The target was an acyl carrier protein from an unclassified Micromonospora.

Target sequence: MRMTITEEVQQQIAAVCEVGLEEIDLAARLSDLPHMDSLRFVELVAWARDRWQIDLRWNTLLDVQTGHAFVDLIEAARGRDLPEQRPHPSPDLRPGL

Starting antibody Fv, numbered sequentially along each chain: VH: QVQLQESGAEVMKPGASVKISCKATGYSITDVVIEWMKQRPGGGLEYIGEIYQLYPSIYYNEKFKGKATFTADTSSNTAYMQLSSLTSEDSAVYYCARYDRSGSYWGQGTTLTVSS VL: DIELTQSPATLSVTPGDSVSLSCRASQSIRNFLHWYQQKSHEPPRLLIKYVTQSLSGIPSRFSGSGSGTDFTLSINSVETEDFGMYFCGQPYGSTYTFGGGTKLEIK

Predicted complex (target, then binder):
């Protein structure tokens, strides 16, 4: 069984927010999702970087407003030619809390 | 009102190091991504990398790893880029810029001339 | 790295003319394309992000279009303050890259 990037992201948002999958609307603003906050978004980013070994830079992440936009950014990062640098380890980022 | 003020022009010899400052006024540098760019004579622009203090994150373009080092001092609200082992190929105008959801503001640029 | 090729290198026009500046990517960058303006002796200014999203305070005569590999910045009725360099930039790849620029100059 192969899940789409969209399905994986929806499941991970649900897991990070500790809610059921049915409570996650990818068209909604991320800030409006149940329990979503800056720490959980950082965890989501770290997961995505590790899951697909992609670079997600903050100058593009700051423009992400919805789960669909986040999926689009992941798809863009995966659609590139083979990266010339290794994916860096997900840093242990401290949330702004 | 949002400003970035860079340090003044530098004339350096090959092999030296230089540290360019980028002071923010009107906001905290911890709230924004600070980007660094190089512009050679003739206008070509290159992205050096970015630093985001809030979730401490530093990214270097592979071409500049080992050449550029980013730091920031929250108490003076100033970001820094150090360039090491200077060569004539490092002669350029260097910009810092802030990036957030509202847009992008660039400093006035620091001209670096490396000559023997 | 993703190469951005801008054309023409120079565009000589009279104020009031309408112009189009081209940016072509070496591979698809979807809609991940920004436009910058750089006037003489000034730093670049971000005009448009993600092809069509104009920043606050950018005159409505500037508009962007395109997707994938072919992108256009349009300036409707050029004003004297518009002369200068225009760059496209892409944040899509792991390395952010810029085009070589188009110089918009008075005829």

Every structure and effect described here came from computational prediction, with no binding measured.

In the first trial, with tyrosine in place of VL Arg30, predicted affinity slipped. The arginine, in CDR-L1, had formed a salt bridge with target Glu75 and rested against Ala76 on the same helix. Tyrosine cannot supply that charge, but the variant had no reliable pose, leaving the cause uncertain. The starting Fv remained the working design.

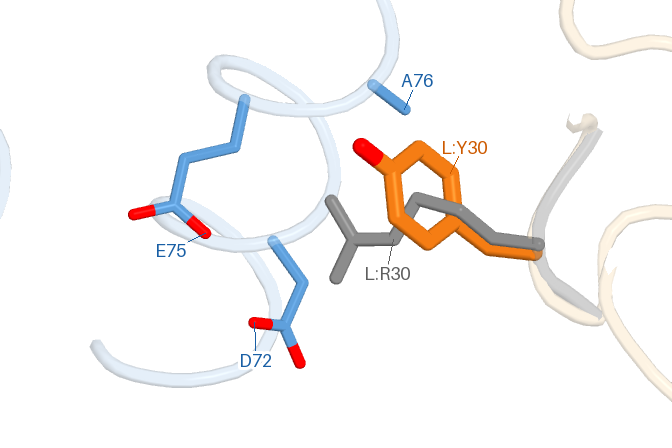
Tyrosine (orange) in place of VL Arg30 (gray), laid onto the earlier pose, with target Asp72, Glu75 and Ala76 (blue). Here and below, any dashes link polar atoms that lie close in one sampled model; the text follows the consensus of the predictions, so the two can differ.

Carrying lysine in place of VH Tyr55, the binder was predicted to interact far more weakly than the working design. This CDR-H2 ring had lain against target Val42 and Trp58, a nonpolar patch that a flexible, charged side chain would probably cover poorly. No dependable pose emerged, and the tyrosine stayed.

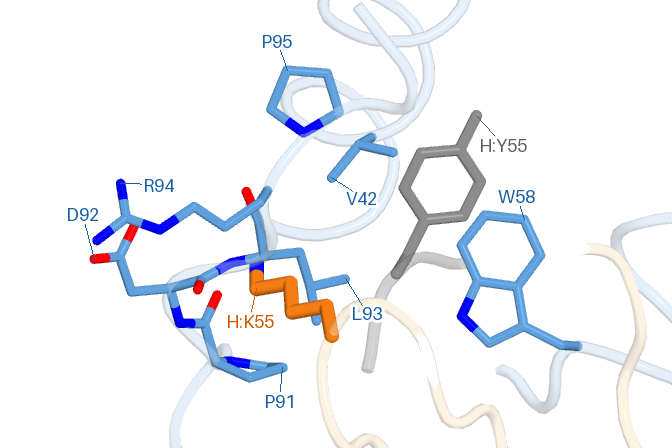
Lysine in place of VH Tyr55, laid onto the earlier pose, near target Val42 and Trp58.

Serine in place of VL Tyr96 against the working design was about a tie in predicted binding. The CDR-L3 tyrosine had only grazed target Asn59. Serine hydrogen-bonded to target Arg57, which also gained a hydrogen bond from VH Tyr47 and a salt bridge with VH Glu50 but lost touch with VH Tyr59 and VL Ser94. These exchanges may have cancelled out, and the change was not kept.

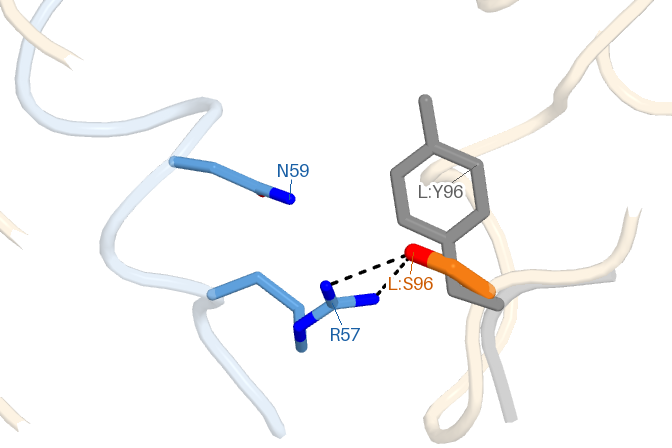
Serine in place of VL Tyr96, with the old binder laid onto the new pose, near target Arg57 and Asn59.

Introduced together, valine in place of VH Leu54, lysine in place of VL Tyr50 and asparagine in place of VL Gly93 were a large setback for predicted binding. Leu54 had made no lasting contact, Tyr50 in CDR-L2 had packed against and hydrogen-bonded to target Asp63, and the Gly93 backbone had bonded to target Arg57 and Arg80. Without a trustworthy pose, no single change could be blamed, and all were dropped.

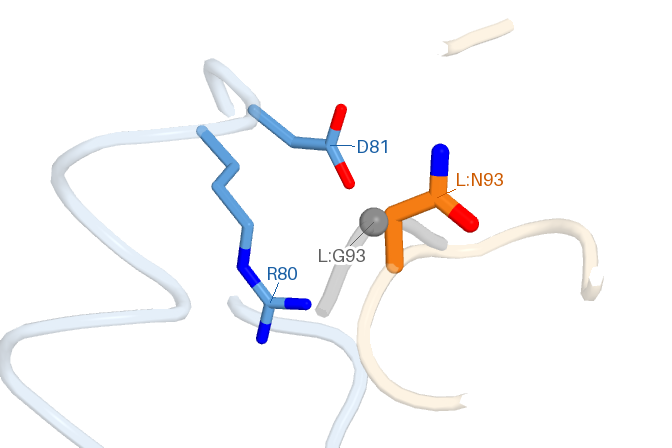
Asparagine in place of VL Gly93, with target Arg80 and Asp81.

For methionine in place of VH Glu50, tryptophan in place of VL Tyr50 and leucine in place of VL Ser94, predicted affinity was greatly diminished. Glu50, in CDR-H2, had hydrogen-bonded to target Asn59 and the Trp58 backbone, a role methionine is poorly equipped for. Tryptophan removed the hydroxyl available to target Asp63, while Ser94 had bound target Arg57 through its backbone. The pose was unresolved and the set was discarded.

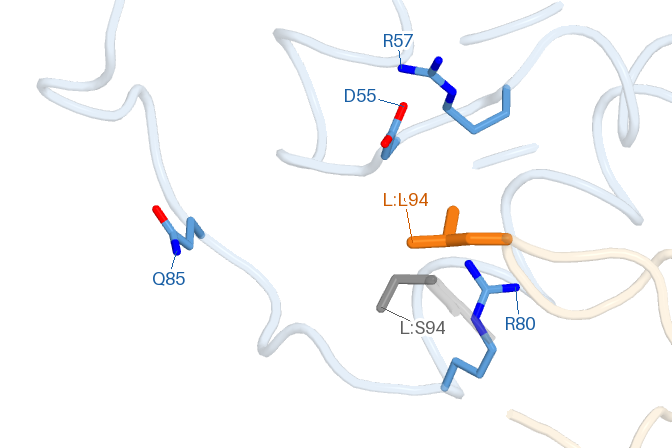
Leucine in place of VL Ser94, with target Asp55, Arg57 and Arg80.

With glycine in place of VL Tyr92, predicted affinity climbed sharply. The CDR-L3 tyrosine had packed against and hydrogen-bonded to target Ala76 and Arg80. Glycine instead made a backbone-to-backbone hydrogen bond with target Ala77, and new packing appeared between VL Phe32 and target Asp72, VL Arg30 and target Glu75, and VH Val33 and target Asn59. Removing the ring may have let the loop settle closer to the helix. This became the working design.

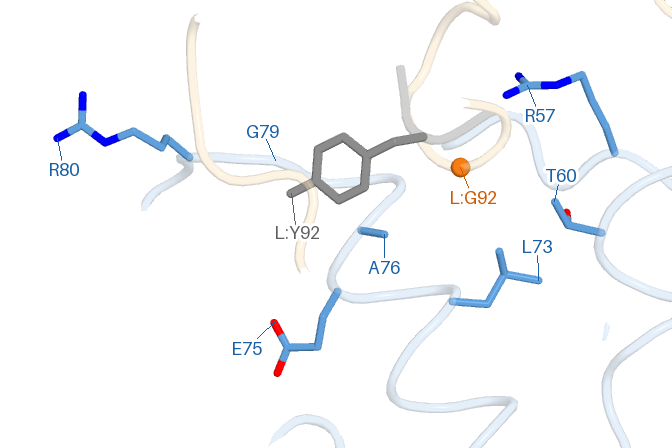
Glycine in place of VL Tyr92, with target Leu73, Ala76 and Arg80.

Carrying histidine in place of VL Phe32, the binder formed a much weaker predicted interaction than the working design. Phenylalanine, in CDR-L1, had covered target Asp72, Leu73 and Ala76, whereas histidine reached only Leu73. The VL Gly92 bond to target Ala77 also disappeared, and new contacts with target Arg80 and Glu75 did not compensate. This helical face seemed to prefer the larger, less polar ring, which was retained.

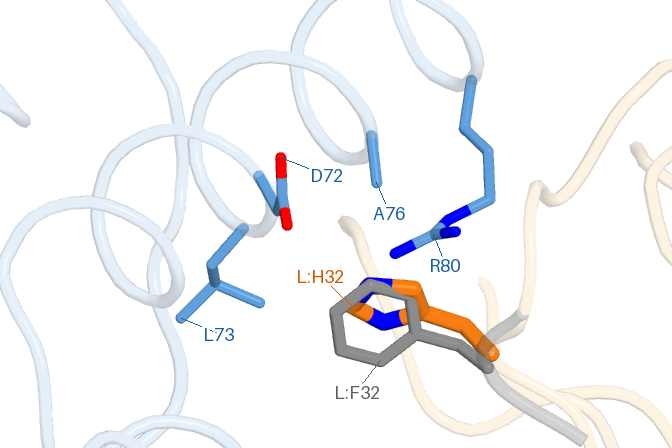
Histidine in place of VL Phe32, with target Asp72, Leu73 and Ala76.

Tryptophan in place of VH Tyr99 plus arginine in place of VL Tyr96, set against the working design, left a large predicted advantage with the working design. Both tyrosines had touched target Asn59, and Tyr99, in CDR-H3, had also hydrogen-bonded to target Asp63. Extra bulk or a positive charge near target Arg57 could have been responsible, but there was no credible pose to consult. Neither change was kept.

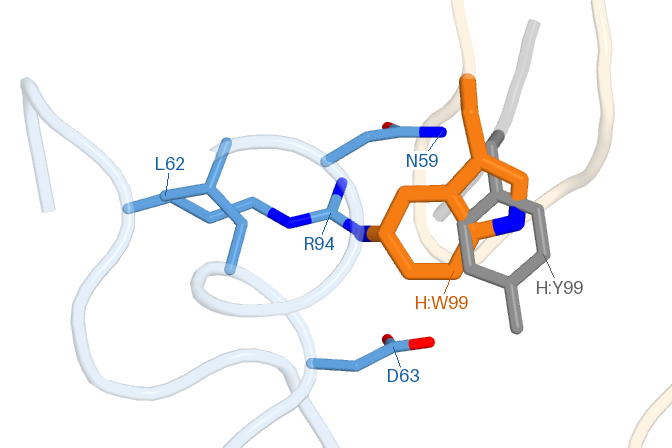
Tryptophan in place of VH Tyr99, with target Asn59, Leu62 and Asp63.

Introduced as a pair, isoleucine in place of VH Tyr59 and tyrosine in place of VL Arg30 improved predicted binding. Isoleucine, in CDR-H2, preserved the packing on target Asp55 and Arg57. Tyr30 gave up a salt bridge, by then with target Asp72, and lay along Asp72, Glu75 and Ala76. VH Ser57 gained a hydrogen bond to target Arg49, while VH Glu50 let go of target Asn59. Both changes entered the working design. Since Tyr30 had hurt in the first trial, its effect apparently depended on the accompanying isoleucine or the earlier VL Gly92.

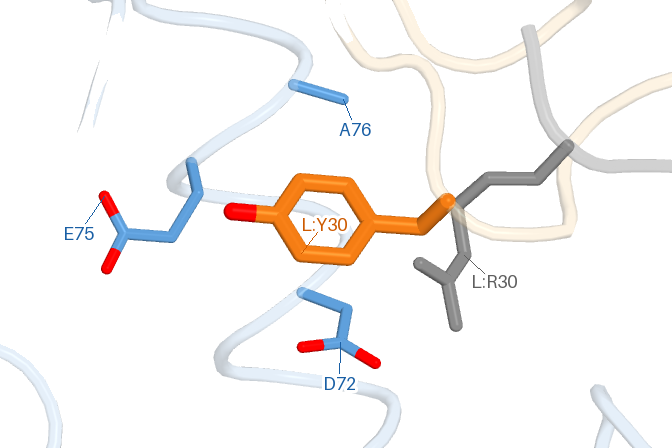
Tyrosine in place of VL Arg30, with target Asp72, Glu75 and Ala76.

For serine in place of VL Tyr96, tried on this working design, predicted affinity was greatly diminished. Where tyrosine had just brushed target Arg57, serine hydrogen-bonded to it, as did VH Tyr47, and VH Glu35 and Glu50 formed salt bridges with it. However, the pose shifted, breaking the backbone bonds from VL Pro91 and Gly93 to that arginine and the bond from VH Ser57 to target Arg49. Those losses may have outweighed the gains, and the change was set aside.

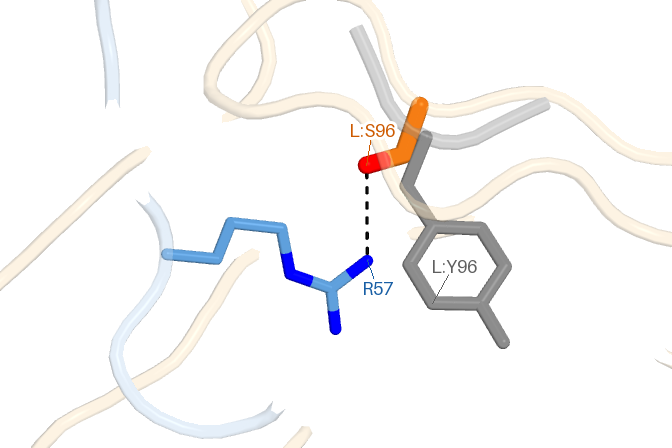
Serine in place of VL Tyr96, with the old binder laid onto the new pose, beside target Arg57.

With threonine in place of VH Ser57, predicted affinity was roughly preserved. This CDR-H2 position traded its hydrogen bond to target Arg49 for a hydrogen bond and packing with target Trp58, but VH Val33 and Glu50 lost their contacts with that tryptophan. Either small hydroxyl side chain seemed acceptable, and serine stayed.

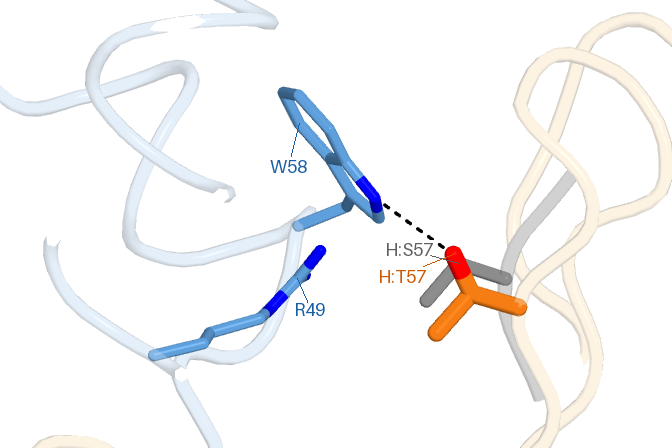
Threonine in place of VH Ser57, with target Arg49 and Trp58.

Carrying arginine in place of VH Glu50, the binder was expected to hold the target far more weakly than the working design. Glutamate had rested against target Arg57 and hydrogen-bonded to the Trp58 backbone. Reversing its charge probably repelled Arg57, although no firm pose was available to confirm this. The change was rejected.

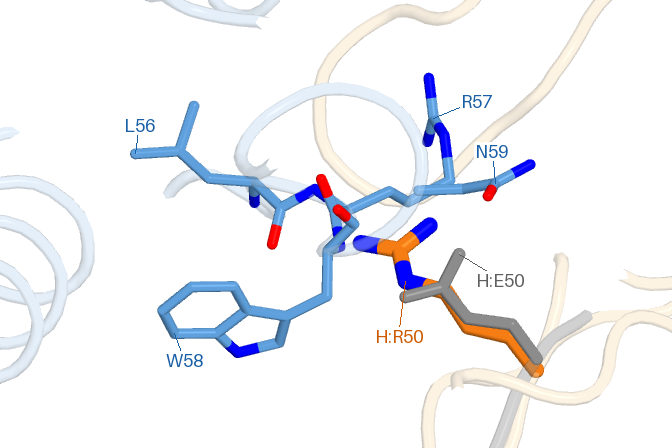
Arginine in place of VH Glu50, laid onto the earlier pose, near target Arg57, Trp58 and Asn59.

Valine in place of VL Pro91, aspartate in place of VL Gly93 and serine in place of VL Tyr96, compared with the working design, gave the variant the predicted advantage. The pose shifted. Pro91 and Gly93 had bound target Arg57 through their backbones; now Val91 packed against it and Asp93 lay against target Leu56 and Ala77. Ser96 and VH Tyr47 hydrogen-bonded to that arginine, and VH Glu35 and Glu50 formed salt bridges with it, while VH Tyr99 left target Asp63. Serine alone had produced those same bonds to Arg57 while scoring poorly, so the reshaped CDR-L3 probably worked as a unit. All three changes joined the working design.

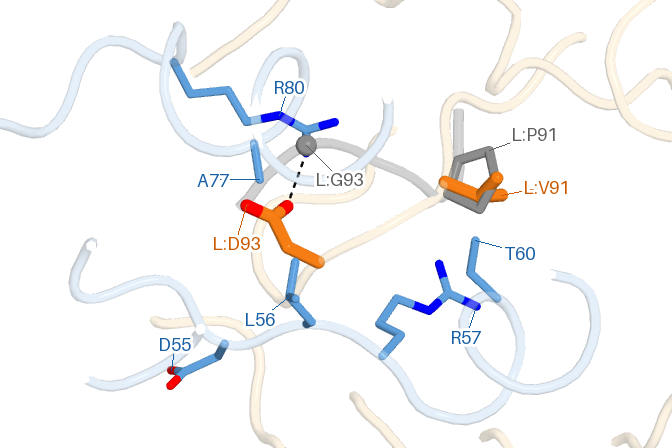
Aspartate in place of VL Gly93 and valine in place of VL Pro91, with the old binder laid onto the new pose, near target Leu56, Arg57 and Ala77.

Introduced together, asparagine in place of VH Val33 and leucine in place of VL Ser94 set predicted binding back considerably. Asn33, in CDR-H1, still touched target Trp58 and exchanged packing on Asn59 for a hydrogen bond. Leu94 packed on target Asp55 and Arg57 but lacked the serine's backbone bond to Asp55. The pose moved, and VH Tyr47 lost its hydrogen bond to target Arg57, suggesting a disturbed pocket. The pair was dropped.

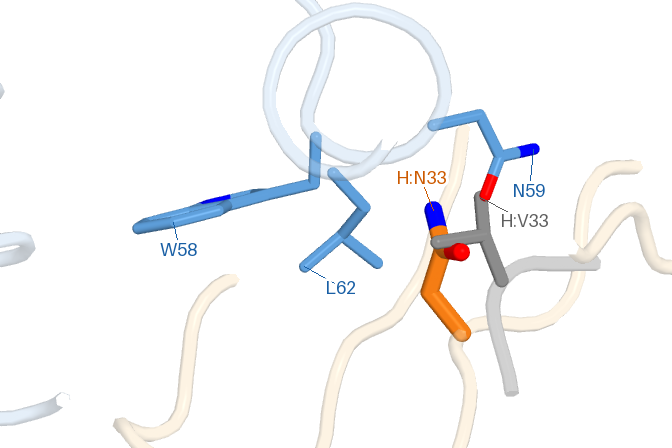
Asparagine in place of VH Val33, with target Trp58, Asn59 and Leu62.

For arginine in place of VL Tyr30 with isoleucine in place of VL Phe32, predicted affinity was much reduced. Between them, the rings had covered target Asp72, Leu73, Glu75 and Ala76. The binder took a different pose, with both new residues at target Thr60 and Asp63, where Arg30 made a salt bridge. Losing the packing along the helix was the likely cost, and both rings were kept.

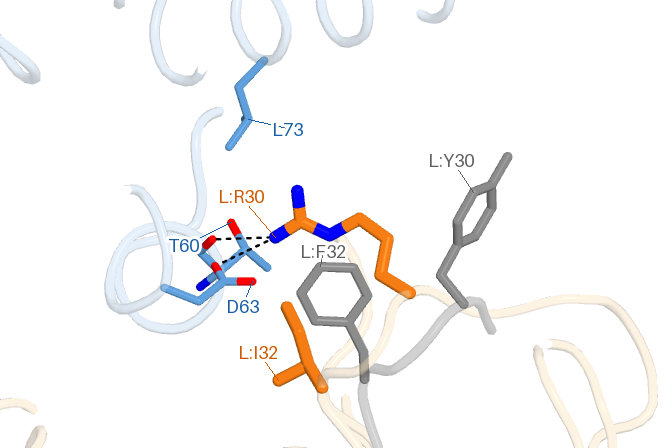
Arginine in place of VL Tyr30 and isoleucine in place of VL Phe32, with the old binder laid onto the new pose, near target Thr60, Asp63 and Leu73.

With glycine in place of VH Pro56, tyrosine in place of VH Ile59 and glycine in place of VL Asp93, predicted affinity fell. Position 56 had no stable contact either way. Tyr59 and the Gly93 backbone regained target Arg57, but the Asp93 packing on target Leu56 and Ala77 was gone. In the shifted pose, VH Glu35 and Glu50 lost their salt bridges to Arg57, which may explain the decline. The working design stood.

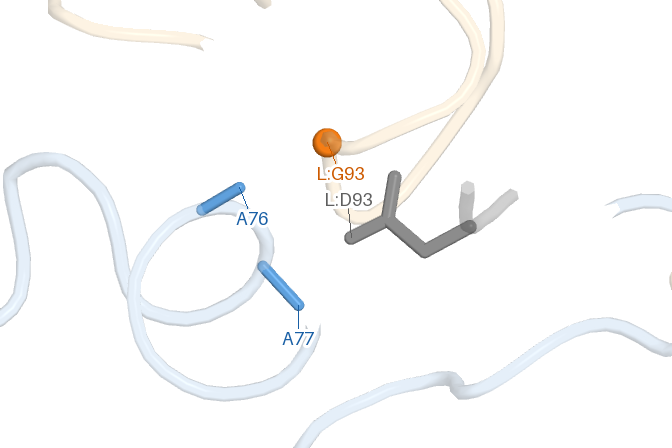
Glycine in place of VL Asp93, with the old binder laid onto the new pose, near target Ala76 and Ala77.

Carrying leucine in place of VH Val33, arginine in place of VH Leu54 and arginine in place of VL Ser94, the binder formed a weaker predicted interaction than the working design. Leu33 extended its packing to target Leu62, Arg54 found no steady partner, and Arg94 swapped a backbone bond to target Asp55 for a salt bridge. The pose shifted and VH Glu50 lost contacts with target Arg57 and Trp58, though the contacts did not clearly explain the result. None of these changes was kept.

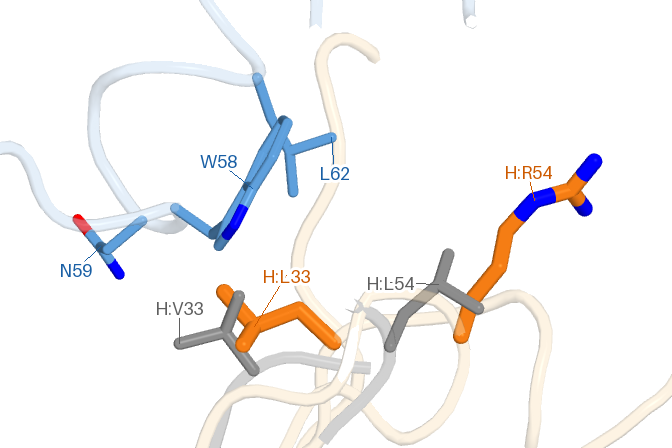
Leucine in place of VH Val33 and arginine in place of VH Leu54, with target Trp58, Asn59 and Leu62.

The best design overall carried VH Ile59 and VL Tyr30, Val91, Gly92, Asp93 and Ser96. It had a confidently modelled interface and was predicted to bind far better than the starting Fv.

Final sequence: VH: QVQLQESGAEVMKPGASVKISCKATGYSITDVVIEWMKQRPGGGLEYIGEIYQLYPSIIYNEKFKGKATFTADTSSNTAYMQLSSLTSEDSAVYYCARYDRSGSYWGQGTTLTVSS VL: DIELTQSPATLSVTPGDSVSLSCRASQSIYNFLHWYQQKSHEPPRLLIKYVTQSLSGIPSRFSGSGSGTDFTLSINSVETEDFGMYFCGQVGDSTSTFGGGTKLEIK

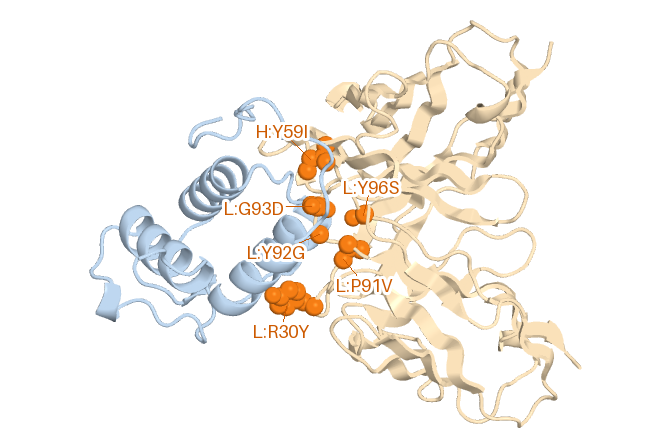
The whole final complex, with the target pale blue, the binder pale orange and side chains that differ from the start as orange spheres.

The predictions favored a binder that enclosed target Arg57 with acidic side chains at VH 35 and 50 and hydroxyls at VH 47 and VL 96. The serine at VL 96 paid off only alongside VL Val91 and Asp93. Glycine was preferred to tyrosine at VL 92, and in the final model its backbone bonded to target Arg57 and Thr60, while that of VL Ser94 held target Asp55.

Around this center, the models favored aromatic rings at VL 30 and 32 along the target helix from Asp72 to Ala76, although Tyr30 succeeded only in combination. VH Val33, Tyr52 and Tyr55 covered the nonpolar patch of target Val42, Trp58 and Leu62. VL Lys49 and Tyr50 met target Asp63 with a positive charge and a hydroxyl, and VH 57 accepted serine or threonine.

The predictions argued against a positive charge at VH 50, lysine at VH 55 and histidine at VL 32. Every set of changes that replaced VH Val33, VL Tyr50 or VL Ser94 also fared worse, though none was isolated. New salt bridges were not enough by themselves, and often came with weaker predicted binding when the pose moved and established contacts were lost.